Amino acid substitutions in a minibinder against a DUF982 domain protein

The target was a DUF982 domain-containing protein from Paracoccus litorisediminis.

Target sequence: MIEISWGKPLTLVVTESGDTQKISTIEQAKYWLRKRWPVVDDARQRALAAVESAMECMLPVQVARKAFENAAQSAGFRTADLA

Starting binder sequence: SRMRTNLQVGIDIIDEMERSGASDEELIDAVEAFAEQLFSRLQRLRASGGHEEGADEEEMEEIEAMLPSLFARIARLRSQ

Modelled complex:
């Protein structure tokens, strides 16, 4: 399976108990946005469109990654602090 | 159209980066990368001779319409 890496992985805290999921590729992000997302809001829609655009080489992966980060924050996920 | 929606998503994300305080350097880098990818796709579509019926033509028109606004944004950010 060939997937498009988007640079440094994002680590999402996906449960109240603190379980984490590492998101390293555009394809993983699309899967989460489509299948494992807890809300339906504008940020999710933008992230889906951004990820699909990046898969079509229409949008830089870094911009799609930012859209995913924004959607995760809007949905209430915590990302790992990467300070 | 699907293309117009994808282009607008890119603009919206860059706007959010700006509102959240991204540095001018980060913004310029993102907009330049976006414009370069769109320009490369436009060149590939032109080289292929528009083999798709109206889809390729509409896509080319959408990209051509967007590129000037991206270049204007880069110029504005560099002048700040």
């Amino acid at each position: 399976m060939i997937e498009i890496s988007w640079g440094k992985p994002l680590t999402l805290v996906v449960t109240e108990s603190g379980d984490t999921q590492k998101i390293s590729t555009i394809e993983q992000a699309k899967y989460w946005l489509r299948k494992r997302w807890p809300v339906v809001d504008d940020a999710r829609q933008r992230a889906l469109a951004a990820v699909e655009s990046a898969m079509e080489c229409m949008l830089p992966v870094q911009v799609a990654r930012k859209a995913f980060e924004n959607a995760a924050q809007s949905a209430g996920f915590r990302t790992a602090d990467l300070a | 159209s699907r293309m117009r929606t994808n282009l607008q998503v890119g603009i919206d994300i860059i706007d959010e980066m700006e509102r959240s305080g991204a540095s001018d350097e980060e913004l310029i880098d993102a907009v330049e990368a976006f414009a370069e990818q769109l320009f490369s796709r436009l060149q590939r579509l032109r080289a292929s001779g528009g083999h798709e019926e109206g889809a390729d033509e509409e896509e080319m028109e959408e990209i051509e319409a967007m590129l000037p606004s991206l270049f204007a944004r880069i110029a504005r950010l560099r002048s700040q």

All structures and outcomes below were predicted by computer, and none was measured.

The first mutant carried S20L in the binder's first helix, where serine had no consistent contact with the target. The modelled interaction got much stronger. Leucine packed against target N70, and binder N6 gained a hydrogen bond to target E56. The longer, nonpolar side chain probably covered surface that serine could not reach. This mutant became the running best.

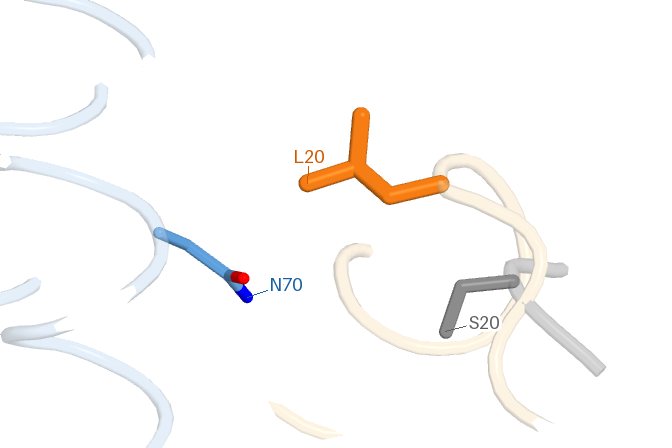
S20L beside target N70, with the old side chain in gray, the new one in orange and target residues in blue. In every panel, a dashed line is a polar contact in that particular model; the text goes by what most predictions agree on, which may be fewer bonds.

E16R, also in the first helix, replaced a glutamate that lay against target R46 and N70 and formed a salt bridge with R46. It was predicted to be severely damaging and was dropped. No reliable bound arrangement emerged, plausibly because the substitution turned attraction to R46 into repulsion between two arginines.

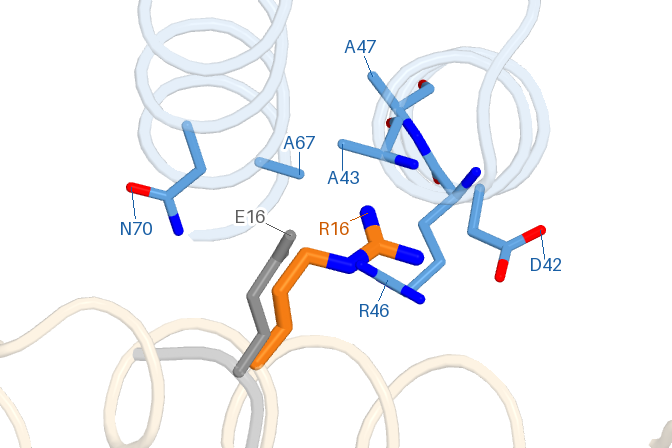
E16R laid onto the earlier design's pose, near target A43, R46 and N70.

In the second helix, F34Y added a hydroxyl to a ring that rested on target loop residues L59 and P60. This mutant underperformed the running best in silico by a wide margin. It could not be placed confidently on the target, so any explanation is tentative, but the hydroxyl may have lacked room or a polar partner in this hydrophobic patch.

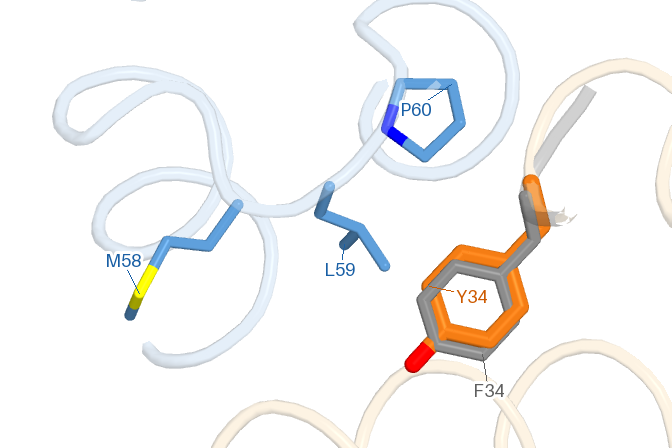
F34Y beside target M58, L59 and P60.

M3F changed a methionine, near the start of the first helix, that touched target M58. The substitution was expected to hurt considerably and was not kept. Phenylalanine still touched M58, so the contacts alone did not explain the loss. A rigid ring may fit here less well than a flexible chain.

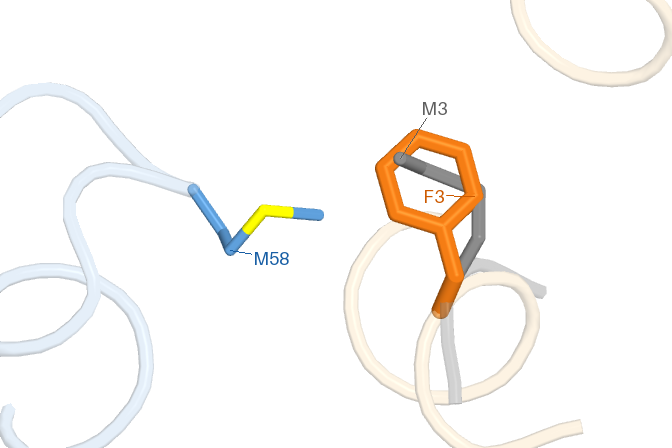
M3F next to target M58.

L20Q exchanged the leucine packed on target N70 for a polar residue of similar size. The modelled interaction became far weaker, and leucine stayed. Glutamine hydrogen-bonded to N70, while binder E16 lost its packing on target R46 and binder R19 moved away from that like charge. The new hydrogen bond apparently made a poor replacement for nonpolar contact.

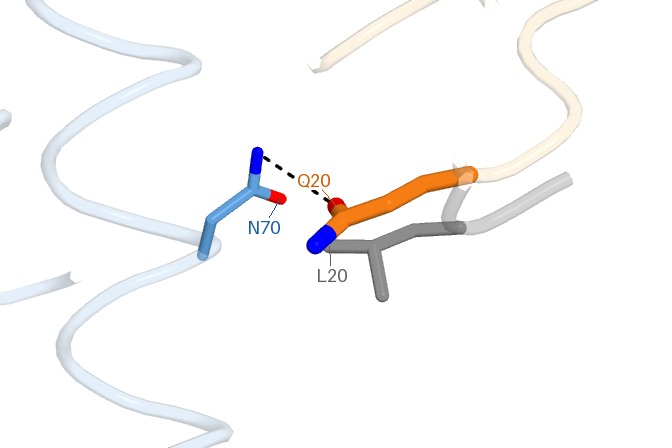
L20Q next to target N70.

N6H altered a first-helix asparagine that hydrogen-bonded to target S53 and E56 and touched target M58. It was predicted to improve binding. Histidine preserved all of these contacts and also packed against S53, suggesting that its ring offered more surface while still satisfying the polar partners. The running best now carried S20L and N6H.

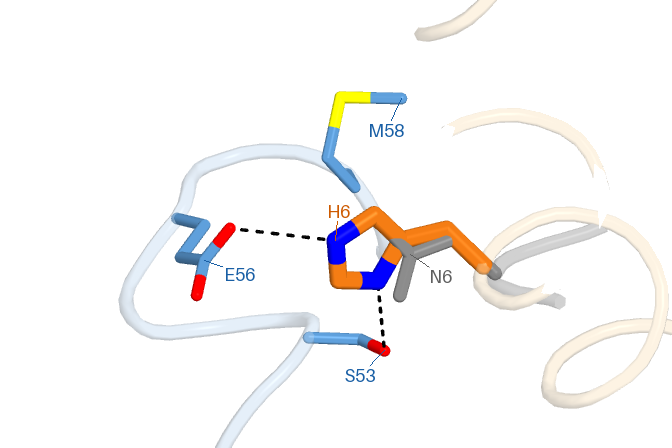
N6H among target S53, E56 and M58.

The next mutant combined R2K and M17N in the first helix. R2 had formed a salt bridge with target E56, and M17 had lain against target K66. The pair was predicted to impair binding and was discarded. K2 found no steady partner, whereas N17 kept the K66 contact and hydrogen-bonded to target N70. Binder E26 also lost its salt bridge to K66. The missing charge pairs may have mattered, but neither substitution could be blamed individually.

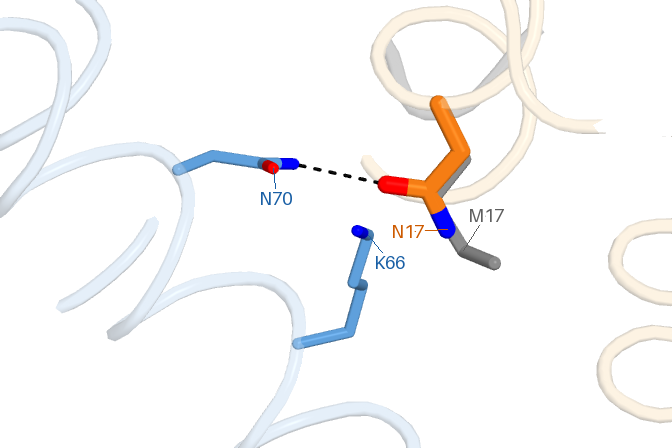
M17N with target K66 and N70.

E26Q and Q37K were made together in the second helix. E26 had paired with target K66, while Q37 had hydrogen-bonded to the backbone of target C57 and packed on target L59 and P60. The combination was predicted to be tolerated, without a gain, and was not adopted. Q26 lost steady contact, and K37 retained only the packing. Unless opposing effects cancelled, neither polar interaction seemed essential.

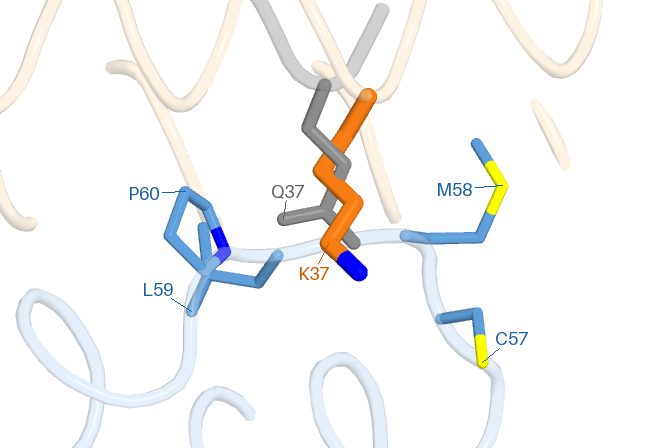
Q37K beside target C57, M58, L59 and P60.

I13V shortened a first-helix residue that nestled against target A50, V63 and A67. Predicted binding was essentially unchanged, so isoleucine remained. Valine held on to V63 and A67 and touched target R46 in place of A50, while binder H6 traded its hydrogen bond to target E56 for packing. A smaller branched hydrophobic residue appeared sufficient for this patch.

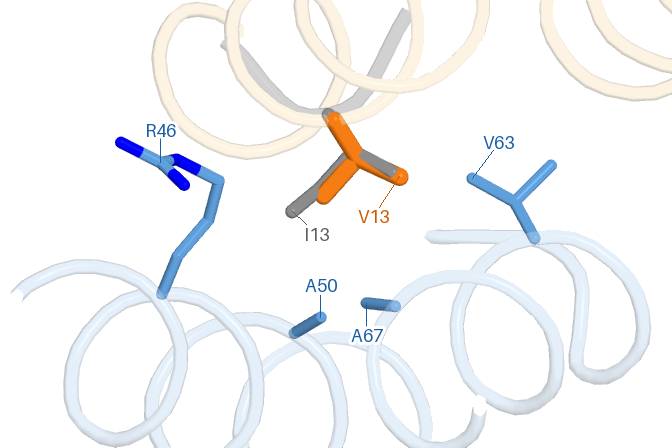
I13V among target R46, A50, V63 and A67.

E16A removed the carboxylate that paired with target R46, trimming a side chain that also touched target N70. The mutant underperformed in silico and was set aside. Alanine still touched R46 but offered neither the salt bridge nor the N70 contact. Elsewhere, binder V9 lost contact with target A50, and binder H6 packed on target E56. Along with the larger loss from arginine, this suggested that negative charge suited position 16.

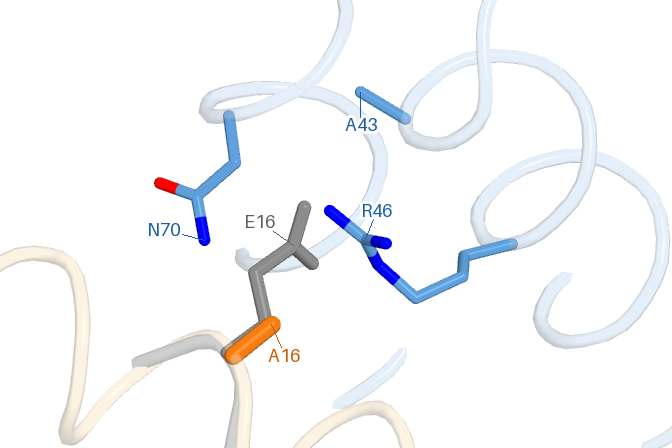
E16A near target A43, R46 and N70.

D12S replaced a first-helix aspartate that only grazed target R46. The substitution was predicted to be neutral and was not carried forward. Serine was just as peripheral, so the negative charge here, unlike that of binder E16, probably contributed little.

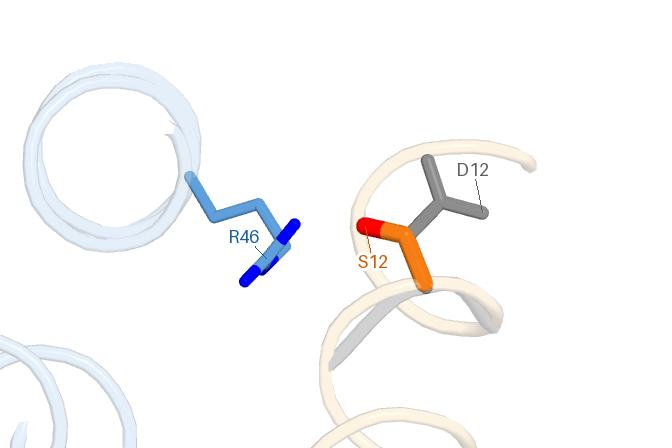
D12S near target R46.

G10L added a side chain in the first helix where glycine had made only glancing contact with target L59. The modelled interaction got weaker, and glycine was retained. Leucine did pack on L59, and binder D12 settled against target R46, but binder Q37 lost its own contact with L59. The added bulk may have crowded a neighbour out of an already occupied space.

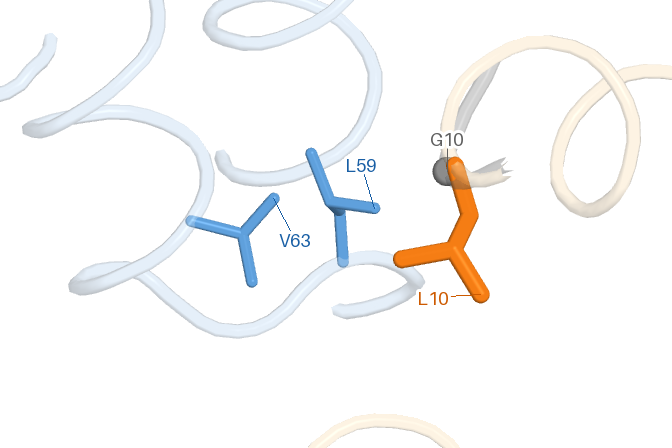
G10L beside target L59 and V63.

L20Y put an aromatic ring in place of the leucine resting on target N70. It was expected to hurt, and the running best stood. Tyrosine touched both N70 and target Q73, so its wider reach did not account for the result. Since serine and glutamine had also fared worse than leucine, the site seemed to prefer a medium-sized, wholly nonpolar side chain.

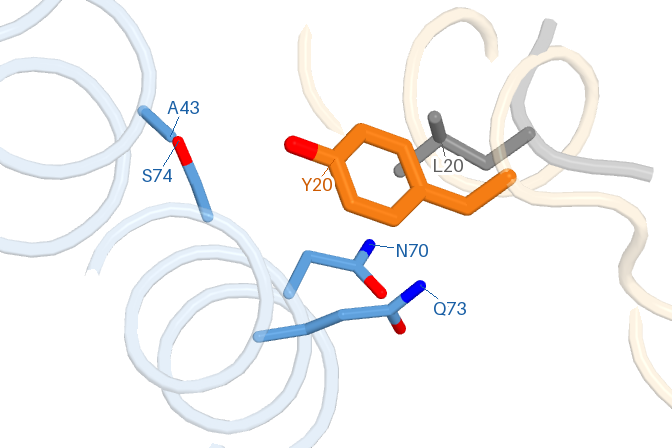
L20Y near target N70, Q73 and S74.

Another mutant joined V9T in the first helix with Q37V in the second. V9 had packed on target A49 and A50, and Q37 had touched target L59 and P60 while hydrogen-bonding to the target's C57 backbone. Together they were predicted to be advantageous, and both entered the running best. T9 kept only the A49 contact. V37 gave up the hydrogen bond but packed on target M58 as well as L59 and P60, and binder H6 gained packing on target E56. Valine plausibly suited the hydrophobic loop, although the benefit could not be assigned to either substitution alone.

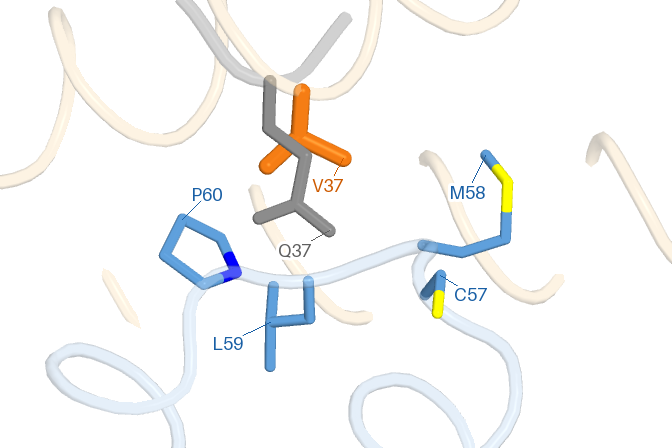
Q37V beside target C57, M58, L59 and P60.

E26D and R41Q changed two second-helix residues, the glutamate paired with target K66 and an arginine lying against target M58. This mutant performed about as well as the running best in silico and did not replace it. The shorter D26 had no stable contact, while Q41 stayed on M58 and hydrogen-bonded to the backbone of target C57. The K66 salt bridge again looked dispensable, though the new bond might have offset its loss.

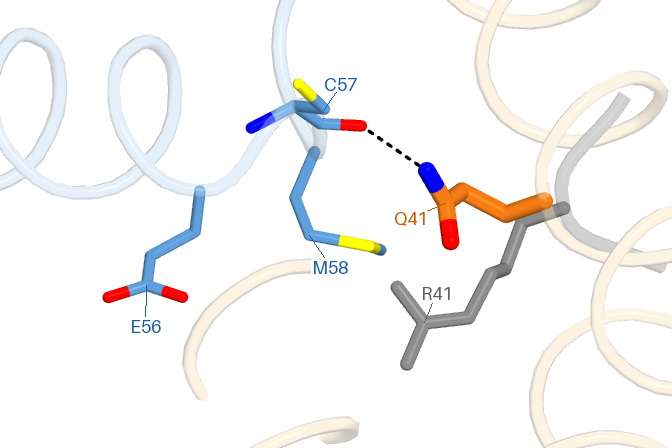
R41Q near target E56, C57 and M58.

I13Q introduced an amide where isoleucine, in the running best, touched target R46, A50, V63 and A67. It was predicted to impair binding and was not kept. Glutamine touched only V63 and A67, and binder E16 lost its packing on target N70. Given that valine had been tolerated, the likely problem was placing a polar group against a mostly nonpolar surface.

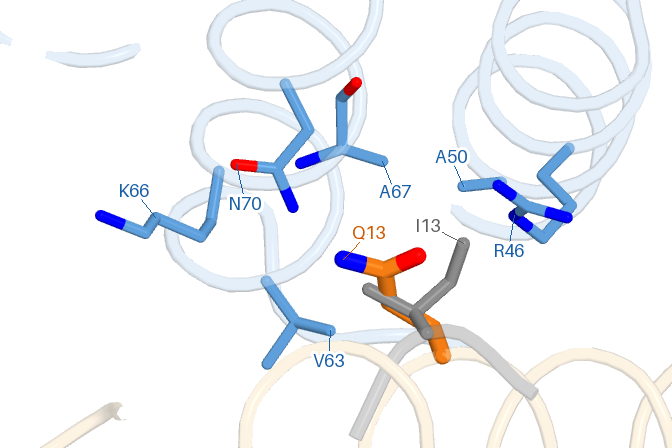
I13Q among target R46, A50, V63 and A67.

The best design overall was the mutant that added V9T and Q37V to S20L and N6H. It greatly outperformed the starting binder in silico, and its interface was predicted with confidence.

Final binder sequence: SRMRTHLQTGIDIIDEMERLGASDEELIDAVEAFAEVLFSRLQRLRASGGHEEGADEEEMEEIEAMLPSLFARIARLRSQ

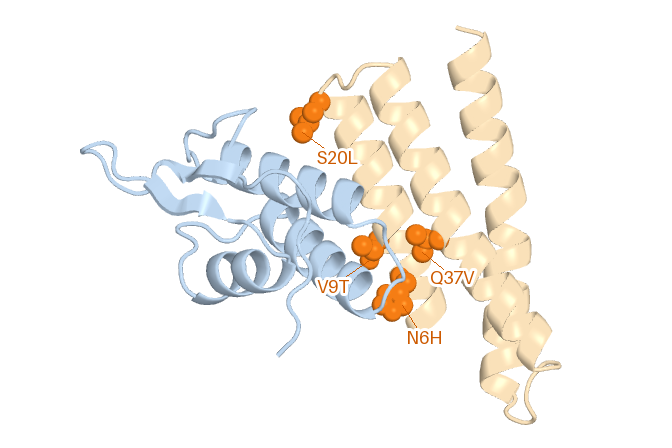
The final complex, with the target in pale blue, the binder in pale orange and side chains that differ from the start as orange spheres.

Against this target, the predictions favor a binder that covers two hydrophobic areas. The target's M58, L59 and P60 loop was met by binder M3, A33, F34, V37 and R41, with methionine strongly preferred over phenylalanine at 3 and phenylalanine over tyrosine at 34. Valine at 37 was favored only as tested, together with threonine at 9. The helical patch around target A50, V63 and A67 called for a branched hydrophobic residue, isoleucine or valine, at binder position 13.

Around these areas, the predictions favor leucine at binder position 20 against target N70, glutamate at 16 to pair with target R46, and histidine at 6 to both pack and hydrogen-bond at target S53 and E56. Binder positions 12, 26 and 41 appeared more permissive, although the latter two were changed only in pairs. The choices to avoid are positive charge or truncation at 16, polar side chains at 13 and 20, bulk at 10, and the combination of R2K with M17N. An extra contact or hydrogen bond was not in itself enough to improve predicted binding.